Designing a minibinder for the flagellar protein FliJ

The binder covers a helical surface of FliJ, a flagellar protein from Treponema, where a tyrosine and a phenylalanine lie among smaller nonpolar side chains and charged residues. The binder itself has 65 residues and three helices.

Target sequence: MKKFVFRLEDVMKYREFLQSQAEIELGKAMAVEHEIQAKLDEIAAQSIAVKTQMRGSTDFNEINTAHNFNILLDQQKEYLLKQMAEAKIVSEQKRKVLQESMQKTEALHKLRERQLSEYHDAENKEEENAADDITTSHFHRN

Starting binder sequence: SMVLNPEDQEFLEMFKKLNREQLEAMREVVAQDVREVEAKGGQDDPVEERMAKVILASLDELLAQ

All structures here are computed, and each outcome reflects a prediction about the interface, not a measured affinity.

At the start, binder F11, M26, V29, V30, D33 and I55 surround target Y14, while binder F11, M51 and I55 meet target F17. Binder E36 and K40 form salt bridges with target K104 and E100, respectively. Each trial makes one or two replacements in the parent sequence, meaning the best design so far, and is judged against it.

Problem 1. What do M26Y in helix 2 and E48I in helix 3 do to the binder?

Solution. The predicted effect is negative, and the parent sequence stays. Binder M26 lies against target D10, V11 and Y14, and binder E48 against target V97. The variant cannot be placed reliably. A rigid ring may fit poorly where methionine can bend, but either replacement could be responsible.

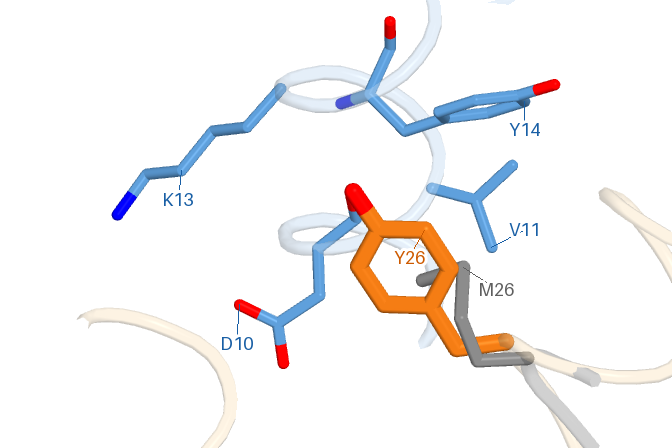
M26Y near target D10, V11, K13 and Y14, with the old side chain gray, the new one orange and target residues blue. The close-ups each come from a single predicted structure, whose polar contacts are dashed; a bond that most other predictions lack is treated as absent in the text.

Problem 2. How does V30F in helix 2 fare with E48L in helix 3?

Solution. The pair has a strongly negative predicted effect and is dropped. Binder V30 touches target Y14 and binder E48 touches target V97, but their successors' contacts are uncertain. Phenylalanine may be too large for the space beside the tyrosine.

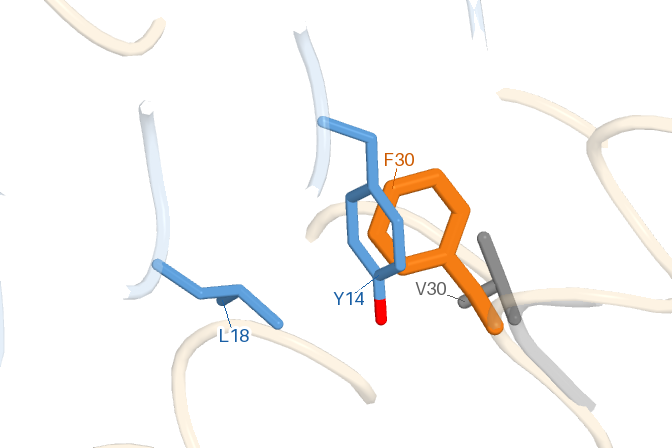
V30F, overlaid on the parent pose, with target Y14 and L18.

Problem 3. What follows from M14N in helix 1 and D33Y in helix 2?

Solution. The predicted effect is strongly negative, so neither is kept. Binder M14 rests on target K13, while binder D33 hydrogen-bonds to target Y14 and pairs with target R15. No dependable arrangement emerges for the variant. Losing the aspartate's charge is a plausible cause, as is shortening the methionine.

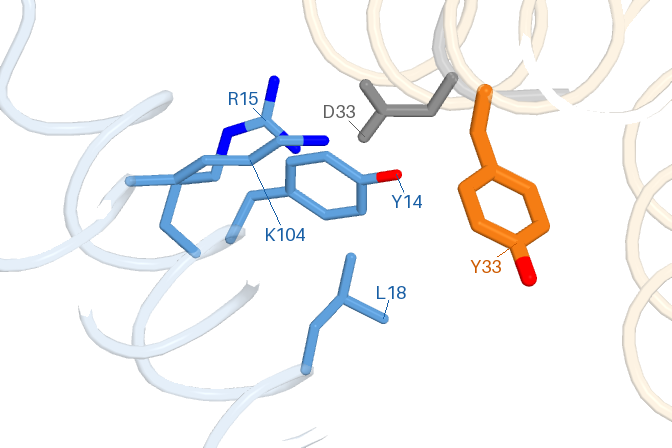
D33Y, overlaid on the parent pose, with target Y14, R15, L18 and K104.

Problem 4. What happens with E7A in helix 1 and Q22R in helix 2?

Solution. The predicted effect is strongly positive, and both enter the parent sequence. Binder E7 only grazes target Q21, and A7 has no lasting contact. Binder Q22 has no steady partner, whereas R22 forms a salt bridge with target D10. That long, positive side chain probably explains the gain, although the trial does not separate the replacements.

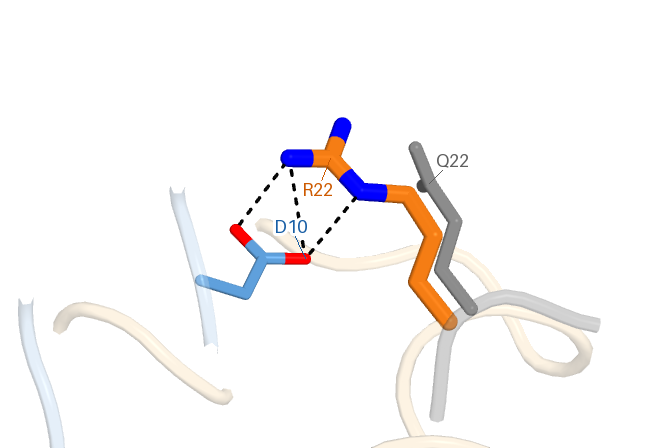
Q22R with target D10.

Problem 5. What does F11M in helix 1 do on its own?

Solution. Its predicted effect is positive, and M11 is carried forward. Like the phenylalanine, it lies against target Y14 and F17. Elsewhere, binder A7 reaches target F17, binder M14 reaches target D10, and binder D33 pairs with target K104. Binder D33 stops packing against target Y14, and binder M51 and I55 leave target F17. A flexible side chain may let the helices settle differently around the rings.

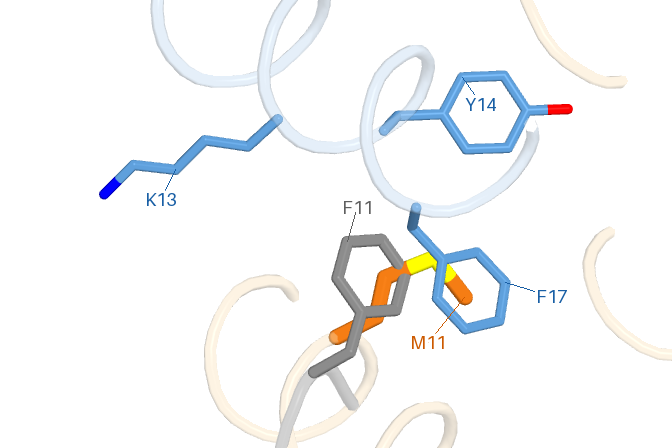
F11M with target K13, Y14 and F17.

Problem 6. How do the loop replacements L18V and D45S fare?

Solution. Their predicted effect is strongly negative, and both are discarded. Binder L18 contacts target D10. Binder D45 lies along target Q93, K94 and V97, forming a salt bridge with the lysine. The variant's position is uncertain, but both side chains are shorter and serine has no charge, so either contact could suffer.

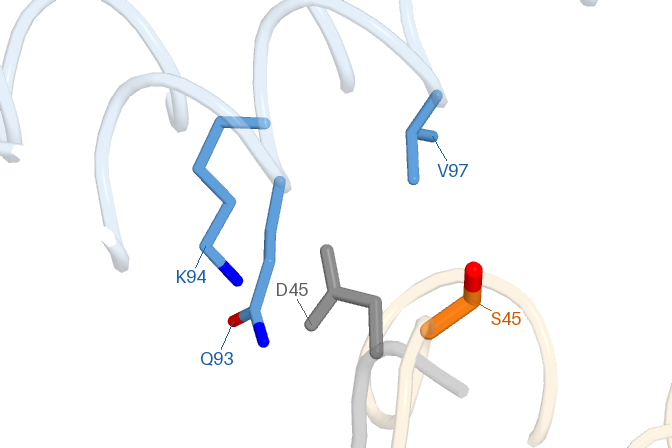
D45S with target Q93, K94 and V97.

Problem 7. What if D33Y in helix 2 accompanies Q43W in a loop?

Solution. The parent sequence stays, as the predicted effect is strongly negative. Binder Q43 just brushes target Q93, whereas binder D33 engages target Y14, R15 and K104. The variant yields no trustworthy model. With D33Y also present in trial 3, suspicion falls on putting a bulky, neutral ring between positive charges.

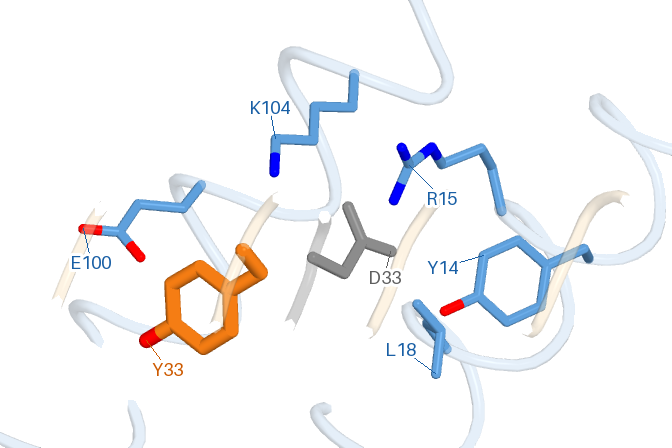
D33Y, overlaid on the parent pose, with target Y14, R15, L18, E100 and K104.

Problem 8. What comes of D8A in helix 1 with V47M in helix 3?

Solution. The predicted effect is about neutral, and neither is adopted. Binder A8 touches target F17 as D8 does, while binder M47 only skims target E25, which V47 packs against. Binder M51 and I55 regain target F17, and binder D33 regains packing with target Y14. These shifts may cancel or simply matter little.

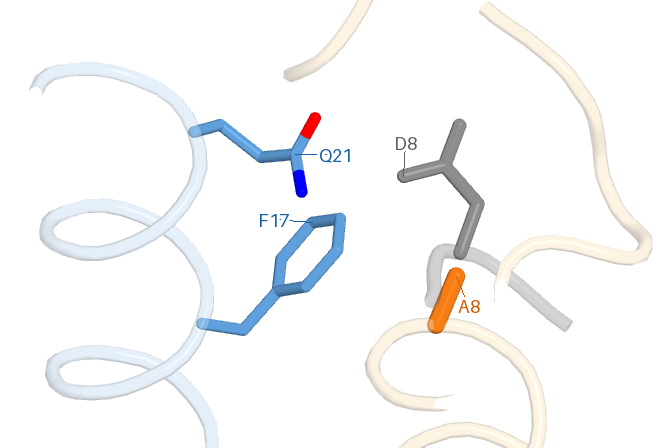
D8A with target F17 and Q21.

Problem 9. How does the binder respond to M11I in helix 1 and E48F in helix 3?

Solution. With a roughly neutral predicted effect, the parent sequence stands. Binder I11 keeps the contacts with target Y14 and F17. Binder F48 retains target V97, adds target L18 and removes a negative charge near target E100, while binder I55 regains target F17. These contacts look favorable and do not explain the lack of gain.

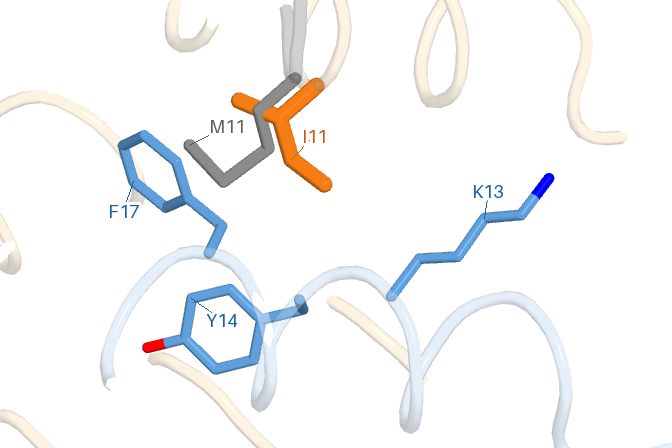
M11I with target K13, Y14 and F17.

Problem 10. What does D33E in helix 2 do alone?

Solution. It has a strongly negative predicted effect and is not kept. Binder E33 preserves the hydrogen bond to target Y14 and the salt bridge with target R15, and packs against the tyrosine, but loses target K104. Binder V47 leaves target E25, and binder E48 is no longer near target E100. Since the charge is unchanged, the extra length is the likely difficulty.

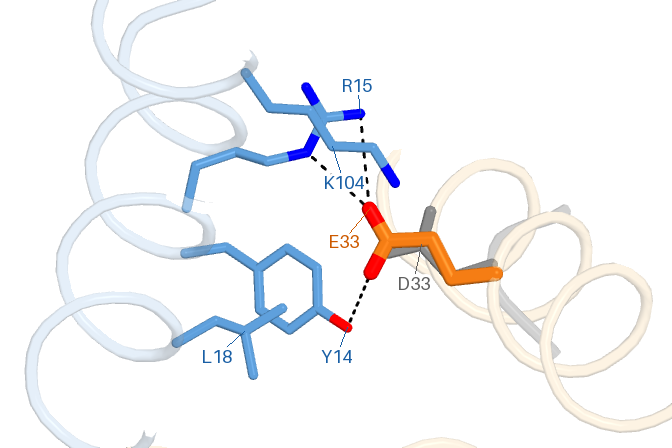
D33E with target Y14, R15, L18 and K104.

Problem 11. What results from M14R in helix 1 and R22H in helix 2?

Solution. The predicted effect is strongly negative, leaving the parent sequence in place. Binder M14 lies against target D10 and K13, and binder R22 pairs with that aspartate. No reliable complex is obtained for the variant. Histidine, shorter and mostly uncharged, probably loses the salt bridge, and binder R14 may repel target K13.

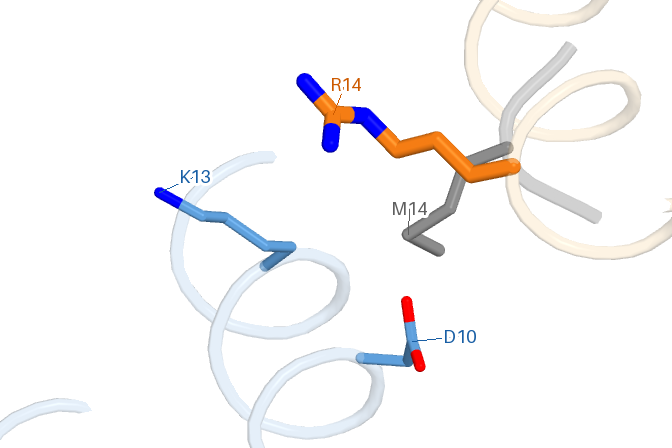
M14R with target D10 and K13.

Problem 12. What is the effect of D8M in helix 1?

Solution. The predicted effect is essentially neutral, so D8 remains. Either side chain contacts target F17. Binder M51 and I55 return to that ring, and binder E48 is no longer close to target E100. As in trial 8, more nonpolar contact around target F17 brings no clear benefit.

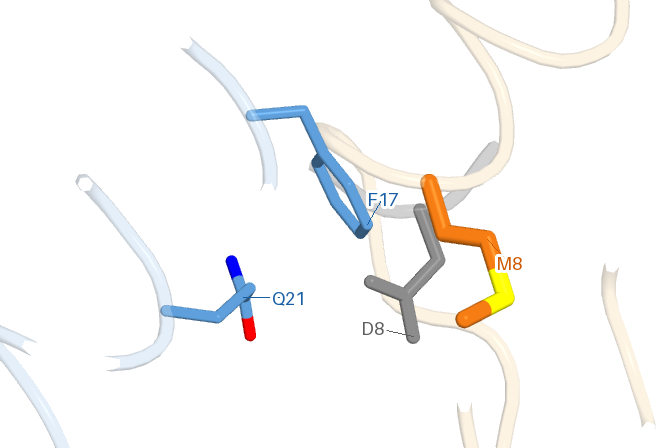
D8M with target F17 and Q21.

Problem 13. How do V29I and D33W, both in helix 2, fare together?

Solution. Together they have a strongly negative predicted effect and are set aside. Binder V29 sits against target V11 and Y14, one turn from binder D33. The new contacts cannot be assigned with confidence. Tryptophan cannot reproduce the aspartate's salt bridges with target R15 and K104, and isoleucine may add crowding.

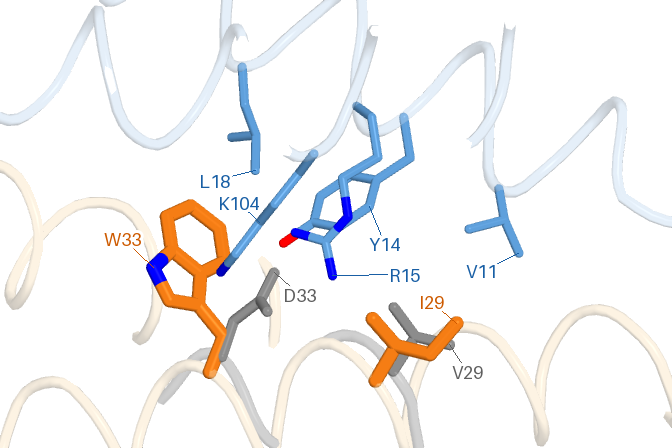
D33W and V29I, overlaid on the parent pose, with target V11, Y14, R15, L18 and K104.

Problem 14. What happens with F15L in helix 1 and L18Q in the adjoining loop?

Solution. The predicted effect is strongly negative, and neither is retained. Binder F15 lightly touches target Y14, and binder L18 rests on target D10. Where the variant sits is unclear. Trial 6 also replaces this leucine, suggesting that its nonpolar bulk supports the interface or the binder's fold, though neither trial isolates it.

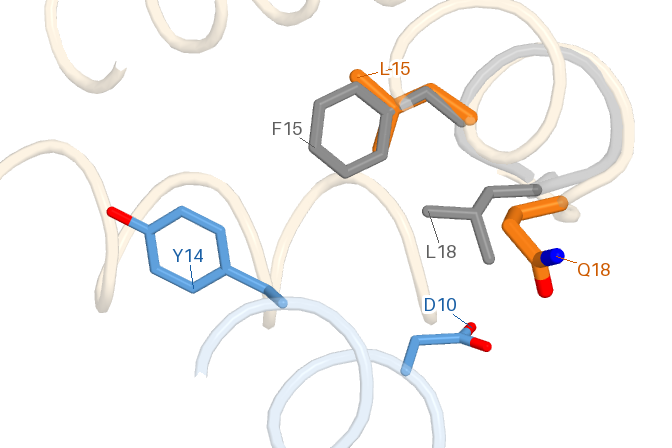
L18Q and F15L with target D10 and Y14.

Problem 15. What follows from E10Q in helix 1 and I55G in helix 3?

Solution. The predicted effect is positive, and both join the parent sequence. Binder E10 has no steady contact, but Q10 lies against target F17. Binder G55 gives up the isoleucine's contact with target Y14. Binder M14 now reaches both rings, and binder F15 packs against target Y14. Contacts lapse between binder A7, M14 and M26 and target F17, D10 and V11, respectively. Glycine may make room for helix 1, or glutamine may supply the benefit.

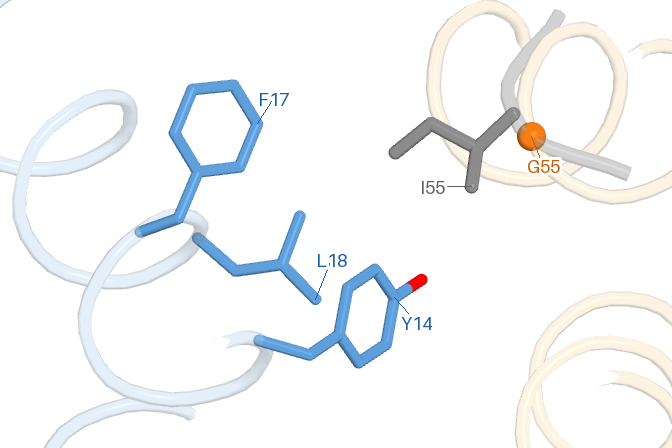
I55G with target Y14, F17 and L18.

Problem 16. What do V30Y in helix 2 and E48L in helix 3 bring?

Solution. They bring a strongly negative predicted effect and are dropped. Binder Y30 still contacts target Y14. Binder L48 keeps target V97, adds target Q21 and removes the like charge near target E100. Binder M26 regains target V11, and binder V29 and D33 pack against target Y14, but binder M14 loses both rings and binder F15 loses the tyrosine. A ring at position 30 may displace these neighbors, although E48L is shared with trial 2 and could also be at fault.

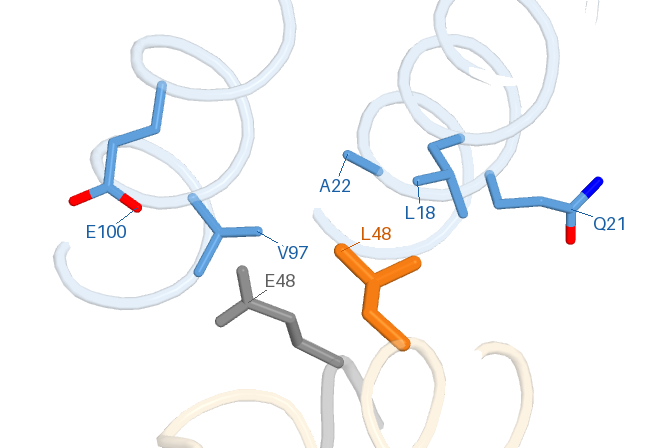
E48L with target L18, Q21, A22, V97 and E100.

Problem 17. How does D33I in helix 2 fare with D45N in a loop?

Solution. The predicted effect is negative, and the parent sequence is unchanged. Binder I33 touches target Y14 but lacks the hydrogen bond to it and the salt bridge with target R15. Binder N45 keeps target V97 while losing target Q93 and K94. Binder E48 now pairs with target R15, but binder E36 and K40 lose their salt bridges and binder M14 leaves target Y14. Removing both acids appears to disturb the wider charge network.

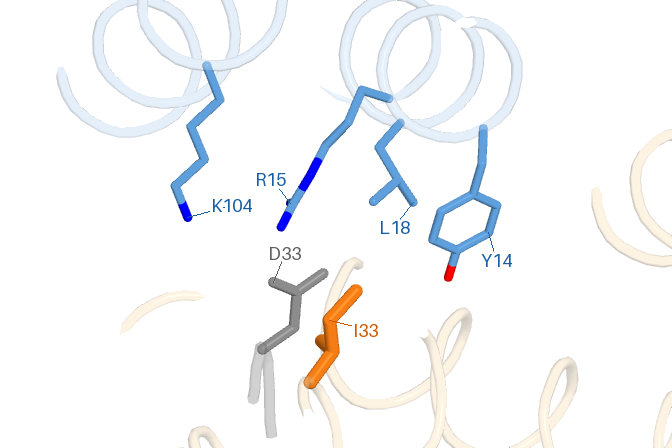
D33I with target Y14, R15, L18 and K104.

The best design overall comes from trial 15 and carries E7A, E10Q, F11M, Q22R and I55G. Relative to the start, their combined predicted effect is strongly positive, and the interface is modelled with confidence.

Final binder sequence: SMVLNPADQQMLEMFKKLNRERLEAMREVVAQDVREVEAKGGQDDPVEERMAKVGLASLDELLAQ

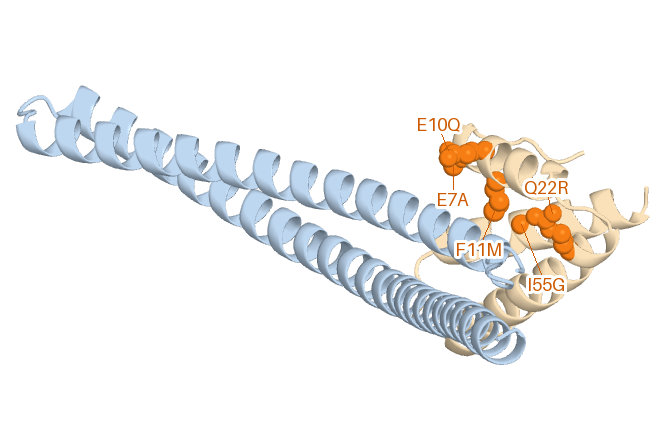
The final complex, with the target pale blue, the binder pale orange and side chains that differ from the start as orange spheres.

The predictions favor a largely nonpolar cover for target Y14 and F17, supplied by methionines at binder positions 11, 14, 26 and 51, together with F15 and a compact V30. Methionine is preferred to phenylalanine at position 11, where isoleucine also seems tolerated. Binder Q10 and G55 are favored as a pair. Position 8 accepts varied side chains, and extra packing on target F17 does not by itself ensure a gain.

Around this center, the predictions favor complementary charges: binder R22 against target D10, binder D45 against target K94, and binder D33 against target R15 with a hydrogen bond to target Y14. Binder E36 and K40 add salt bridges that no trial tests directly. The clearest preference is for a short acid at position 33, since every variant replacing it fares worse, even with glutamate alone. On the less certain evidence of paired replacements, the predictions also favor keeping binder L18 and avoiding aromatic rings at positions 26 and 30, polar or positive side chains at 14, and loss of charge at 22 or 45.